# Antibody variants against YaaA

The target is the S4 domain-containing protein YaaA: MVQKIKIDTEYITLGQFLKLAELIDSGGMAKWFLSEYEIKVNGQQDQRRGRKLRAGDKISIQNAGSFEIV

The starting antibody Fv, numbered sequentially along each chain: VH: QVQLQQSGPRLVRPSQTLSLTCAISGDSISNSYAFWSWIRQSPSRGLEWLGRTSSFLRWSNDYAVSVKSRITVNPDTSRNQFTLQLNSVTPEDTALYYCARSDVEEYGDAFDYWGQGTLVTVSS VL: QSALTQPASVSGSPGQSITISCTGTSSIVGYLDFLSWYQQHPDKAPKVLLYDVSKRPSGVSSRFSGSKSGNTASLTISGLQAEDQADYHCSSRASRGQYVFGGGTKLTVL

The two are predicted to dock like this:
Amino acid sequence: MVQKIKIDTEYITLGQFLKLAELIDSGGMAKWFLSEYEIKVNGQQDQRRGRKLRAGDKISIQNAGSFEIV
Amino acid sequence: QVQLQQSGPRLVRPSQTLSLTCAISGDSISNSYAFWSWIRQSPSRGLEWLGRTSSFLRWSNDYAVSVKSRITVNPDTSRNQFTLQLNSVTPEDTALYYCARSDVEEYGDAFDYWGQGTLVTVSS
Amino acid sequence: QSALTQPASVSGSPGQSITISCTGTSSIVGYLDFLSWYQQHPDKAPKVLLYDVSKRPSGVSSRFSGSKSGNTASLTISGLQAEDQADYHCSSRASRGQYVFGGGTKLTVL
Repeated sequence: MVQKIKIDTEYITLGQFLKLAELIDSGGMAKWFLSEYEIKVNGQQDQRRGRKLRAGDKISIQNAGSFEIV
Repeated sequence: QVQLQQSGPRLVRPSQTLSLTCAISGDSISNSYAFWSWIRQSPSRGLEWLGRTSSFLRWSNDYAVSVKSRITVNPDTSRNQFTLQLNSVTPEDTALYYCARSDVEEYGDAFDYWGQGTLVTVSS
Repeated sequence: QSALTQPASVSGSPGQSITISCTGTSSIVGYLDFLSWYQQHPDKAPKVLLYDVSKRPSGVSSRFSGSKSGNTASLTISGLQAEDQADYHCSSRASRGQYVFGGGTKLTVL
């Protein structure tokens, strides 16, 4: 099942996405999360906190499943 | 206040299964930011992380490569505890065994609460 | 062979400062920002002193401080006291879901 994450801006960063998707409670946890869990954006591994995510981007995360920005 | 209380036999014969239990008070095994680990200590290898269980995101386990083929760590949510099962033990598994918690919301990867330790001897 | 190397022993006199090093291999350098330090007195479980290199948990004396440069983390104990005589361990991730401890350092207070 793919969880859809709505954004009101042109993009959000990968770090902001983790908080918005409720995978972490604070920005401080983003660094820890990105060091521990493999993330793919549109099928390509990307662990950059500042990676820009736009509507239509698909994110898959180890142990957390799949997401789409809408 | 979090406390970890260990129990289990202190003598195990070679080729048998070492089983230990860690009972948790002051926190829940299902705490979504906690990771529940087993760590052992011996003169020859020092402190050695063995494995963990956690409900972070979903229930999952991670095991040290050195023991991955022989280890199981199981949560027991009804009793608020977790167990270590280490199969096919040899005298090299003789060590002081600890359970420990880390909580990424508190102190990151650091193990902030430890059990009292259980010295397990593997001998005929 | 551990991916974290500590000196086997260090010593100091009361009131002095001492530093204990913990050097990681190049393969784990990216995880050293999450390195922790533990104090262990005889017959006791380890007690966390520092996390994320330099942060102190509540209740840990400001005499304990930490830093990192390149592949080497350092624990500094200032105003050394007799009760600081103990074993000290560093710990870090070795990869995703894998953890390692240093070999430990015995501190003697003379």

All structures and outcomes here are computed predictions, not measurements, and real binding may differ.

## Variant 1

What does heavy R58F + light R93K + light G97R do to the starting design?

Prediction: The modelled interaction gets stronger, making this variant the incumbent, the best design so far. Heavy F58 trades a hydrogen bond to target N63 for packing against both N63 and A64. Light K93 loses the hydrogen bonds to target S35 but keeps the salt bridge to E36. Target E36 also gains packing from light R97 and a hydrogen bond from light Y99. No single replacement can be credited.

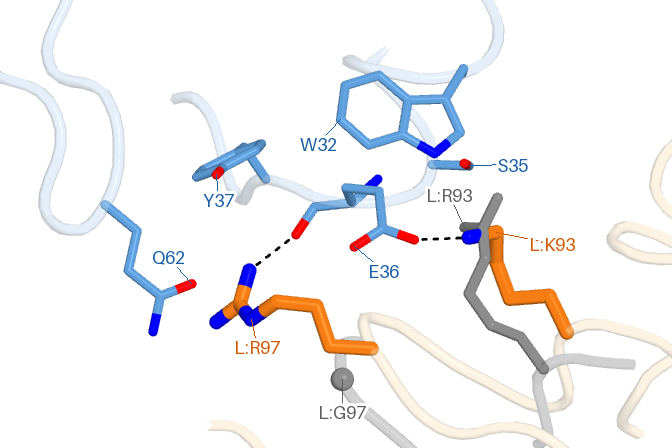
Light R93K + G97R near target S35, E36 and Y37, with old side chains gray, new ones orange and target residues blue. In every panel, a dashed line is a polar contact in that particular model; the discussion ignores those that don't recur across predictions.

## Variant 2

How does heavy F58K + light F34H + light R96H compare with the incumbent?

Prediction: The predicted effect is negative. Heavy K58 only grazes target N63, where phenylalanine lies against N63 and A64, and light H34 loses contact with target W32. Light H96 adds a hydrogen bond to the target S35 backbone, apparently too little to offset the lost packing.

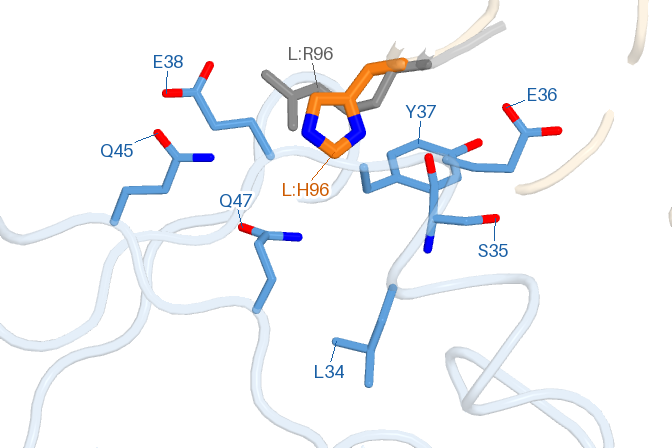
Light R96H beside target S35, E36, Y37 and E38.

## Variant 3

What follows from heavy F56R + heavy D109N + light F34E?

Prediction: The modelled interaction gets much weaker. No reliable bound arrangement emerges, so the new contacts are unknown. In the incumbent, both phenylalanines pack against target W32 and heavy D109 hydrogen-bonds to it. Placing charges where aromatic rings cover this tryptophan is plausibly costly.

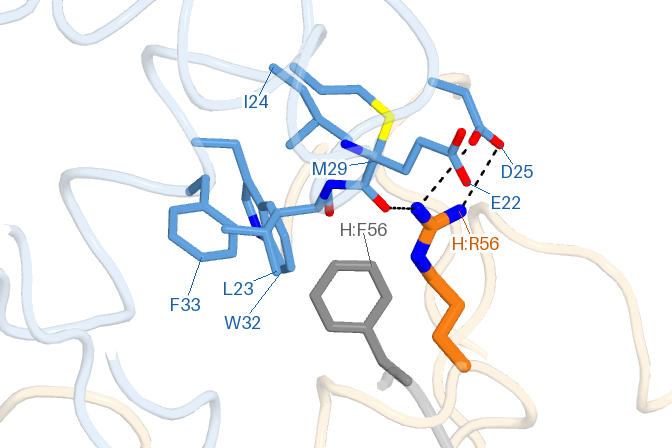
Heavy F56R with target M29, W32 and F33.

## Variant 4

How does heavy D109G + light K93L + light R97N fare?

Prediction: This set is predicted to diminish binding sharply. The antibody cannot be placed with confidence, leaving only the old contacts as clues. Glycine cannot reproduce heavy D109's hydrogen bond to target W32, nor leucine light K93's salt bridge to target E36. Light R97's bond to the target E36 backbone is also at risk.

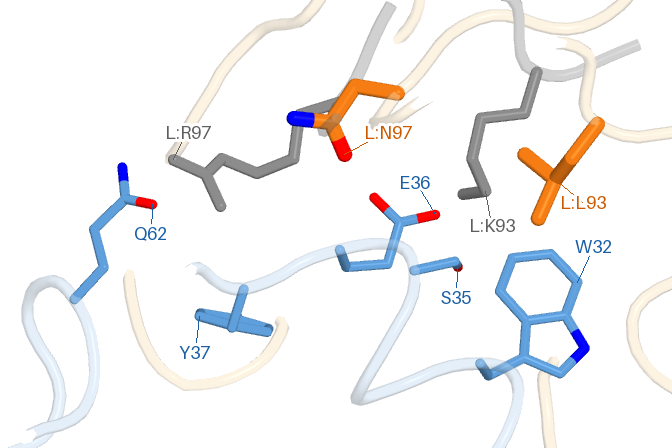
Light K93L + R97N near target S35, E36 and Y37.

## Variant 5

What is the effect of heavy F56L + heavy F58R + light R96P?

Prediction: The combination is predicted to impair binding. Heavy L56 keeps target W32 and Y37 but loses M29 and F33, while heavy R58 has no lasting contact in place of the packing on target N63 and A64. Light P96 touches only target E36, whereas arginine also reaches Y37 and E38. Any of these losses could contribute.

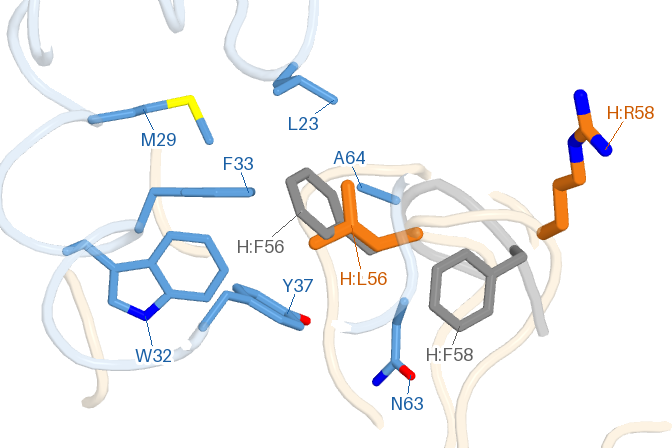
Heavy F56L + F58R among target W32, F33, Y37, N63 and A64.

## Variant 6

What does heavy F56L do alone?

Prediction: The modelled interaction gets weaker. Phenylalanine spans target M29, W32, F33 and Y37, but leucine reaches only W32 and Y37. Both side chains are hydrophobic, so this patch seems to need the breadth of an aromatic ring.

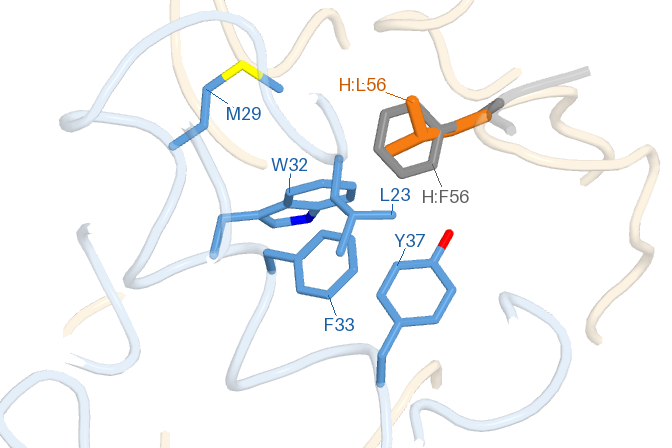
Heavy F56L facing target M29, W32, F33 and Y37.

## Variant 7

What happens with heavy E105R?

Prediction: This replacement is predicted to boost binding and joins the incumbent. The original glutamate sits near target D25, which is also negative, whereas arginine lightly touches target D25 and M29. With so little direct contact, the gain probably comes from turning charge repulsion into attraction.

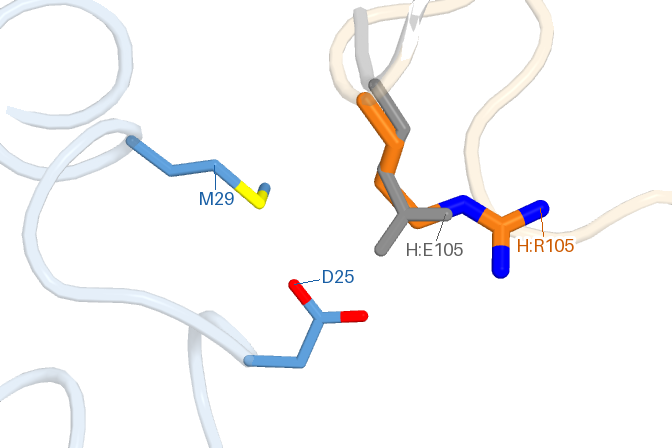
Heavy E105R beside target D25 and M29.

## Variant 8

Where does heavy R105H + light D33S + light R97F stand against the incumbent?

Prediction: The predicted effect is strongly negative. Light S33 swaps a salt bridge to target K31 for a hydrogen bond. Light F97 rests against target E36 and Y37 but loses the bond to the E36 backbone. Heavy H105 gains a hydrogen bond to target D25. Removing charges from the interface may explain the drop, though the effects cannot be separated.

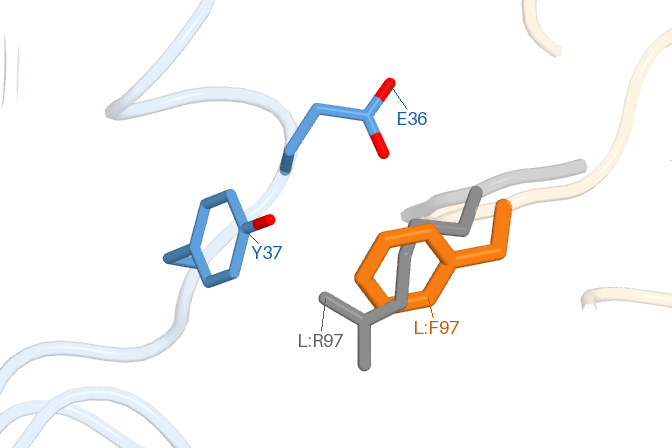
Light R97F next to target E36 and Y37.

## Variant 9

How does heavy S32R affect the interaction?

Prediction: Predicted binding is essentially unchanged, and the incumbent stays. The serine, in CDR-H1, has no stable contact, and arginine merely brushes target E22. An opposite charge seems to add little when it sits so peripherally.

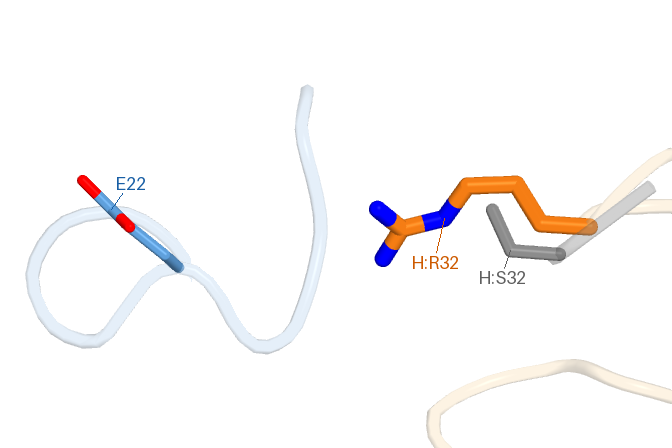
Heavy S32R near target E22.

## Variant 10

What comes of heavy F56L + light R96P + light R97G?

Prediction: Together they are predicted to diminish binding. Heavy L56 again loses target M29 and F33, and light P96 loses target Y37 and E38. Light G97 still hydrogen-bonds to target E36 through its own backbone. Heavy F56L is unfavorable alone, so it may account for the result.

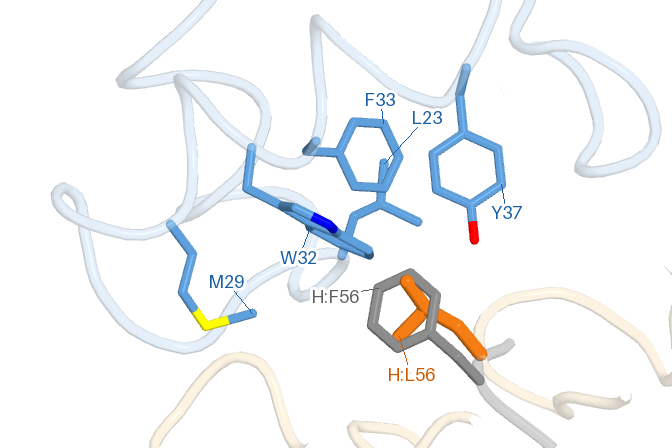
Heavy F56L with target L23, M29, W32, F33 and Y37.

## Variant 11

How does the incumbent respond to heavy Y33G + light Y31G + light F34Y?

Prediction: The modelled interaction weakens. The glycines remove heavy Y33's packing against target D25 and M29 and light Y31's faint contact with target S35. Light Y34 gains a hydrogen bond to the target K31 backbone but loses W32. As in variant 2, a new polar bond apparently fails to repay lost ring packing.

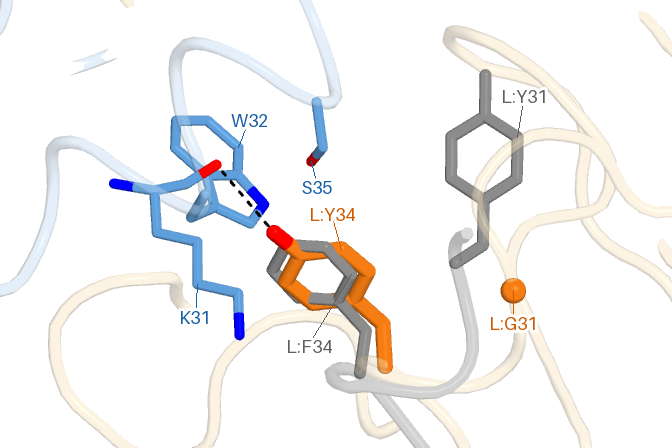
Light F34Y + Y31G near target K31, W32 and S35.

## Variant 12

What results from heavy R52K + heavy V104I + light K93H?

Prediction: The predicted effect is negative. Target E36 loses its salt bridges, since heavy K52 makes no lasting contact and light H93 offers a hydrogen bond and packing instead. Heavy I104 covers target M29 and W32 as valine does, so the lost charge pairing is the likelier cause.

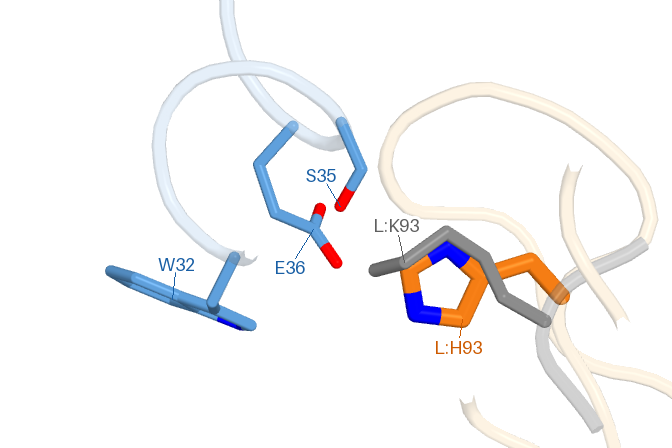
Light K93H beside target W32, S35 and E36.

## Variant 13

What does heavy Y33F + R105Y + D109G do?

Prediction: It is predicted to impair binding severely. Heavy F33 loses target M29 and only skims D25, while heavy Y105 settles against both. Heavy G109 loses the hydrogen bond to target W32. Every variant replacing heavy D109 so far falls steeply, which suggests that it matters, although none changes it alone.

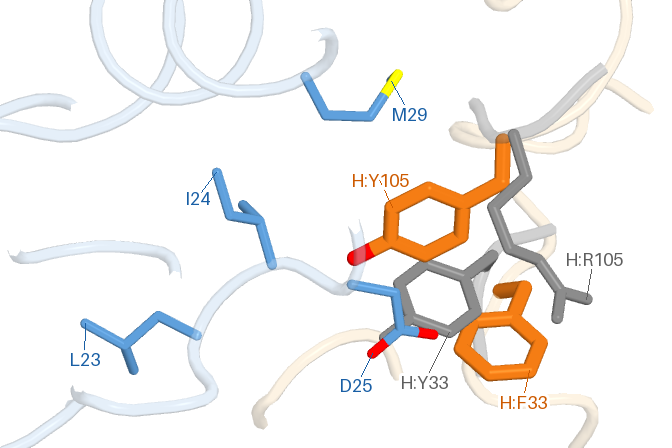
Heavy R105Y + Y33F near target D25 and M29.

## Variant 14

How does heavy V104L + light K93L + light R96P perform?

Prediction: A weaker modelled interaction results. Heavy L104 keeps target W32 but loses M29. Light L93 lies against target S35 and E36 without lysine's hydrogen bond or salt bridge, and light P96 scarcely reaches the target. Heavy D109 also loses its hydrogen bond to target W32. Nonpolar contact seems a poor substitute for these polar links.

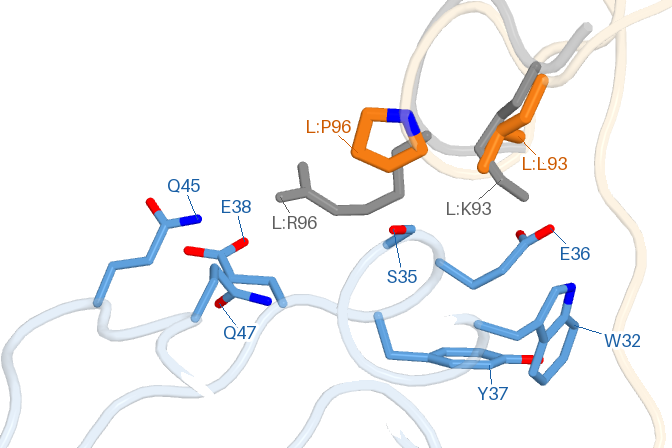
Light R96P + K93L with target S35, E36, Y37 and E38.

## Variant 15

What is the outcome of heavy Y33F + heavy F58I + light R96P?

Prediction: This variant is predicted to improve binding and becomes the incumbent. Heavy F33 retains the packing against target D25 and M29, and heavy I58 that against target N63. Light P96 keeps only target E36, but its neighbor, light R97, gains a hydrogen bond to target Q62, and heavy L57 now contacts target N63. These indirect gains may explain the result. The proline also appears in unfavorable variants, so its own contribution is unclear.

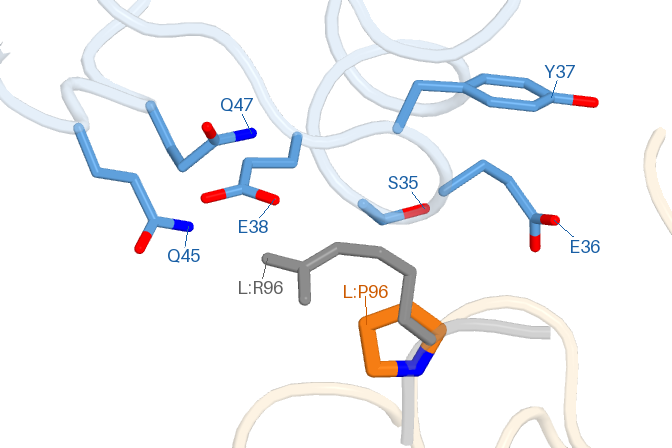
Light R96P beside target E36, Y37 and E38.

## The final design

Variant 15 is the best overall: VH: QVQLQQSGPRLVRPSQTLSLTCAISGDSISNSFAFWSWIRQSPSRGLEWLGRTSSFLIWSNDYAVSVKSRITVNPDTSRNQFTLQLNSVTPEDTALYYCARSDVREYGDAFDYWGQGTLVTVSS VL: QSALTQPASVSGSPGQSITISCTGTSSIVGYLDFLSWYQQHPDKAPKVLLYDVSKRPSGVSSRFSGSKSGNTASLTISGLQAEDQADYHCSSKASPRQYVFGGGTKLTVL

Relative to the start, it carries heavy Y33F + R58I + E105R and light R93K + R96P + G97R. Its modelled interaction is much stronger, and its interface is predicted with moderate confidence.

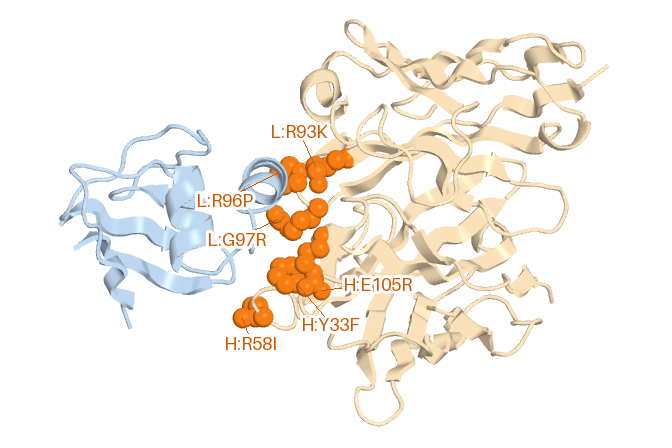
The final complex, with the target pale blue, the binder pale orange and side chains that differ from the start as orange spheres.

## What the predictions favor

The predictions favor hydrophobic cover over target M29, W32, F33 and Y37. The clearest case is heavy 56, where phenylalanine outperforms leucine. Heavy F33, F35, L57 and V104 and light F34 complete the cover, and heavy D109 hydrogen-bonds to target W32. Near target N63, the favored variants have phenylalanine or isoleucine at heavy 58.

Around this patch, they favor complementary charges: heavy R52 and light K93 for target E36, light D33 for target K31, and arginine rather than glutamate at heavy 105 near target D25. Light R97 and Y99 add hydrogen bonds to target E36.

They disfavor shrinking or charging the rings around target W32, replacing heavy D109, and breaking the salt bridges, though most of that evidence comes from combined replacements.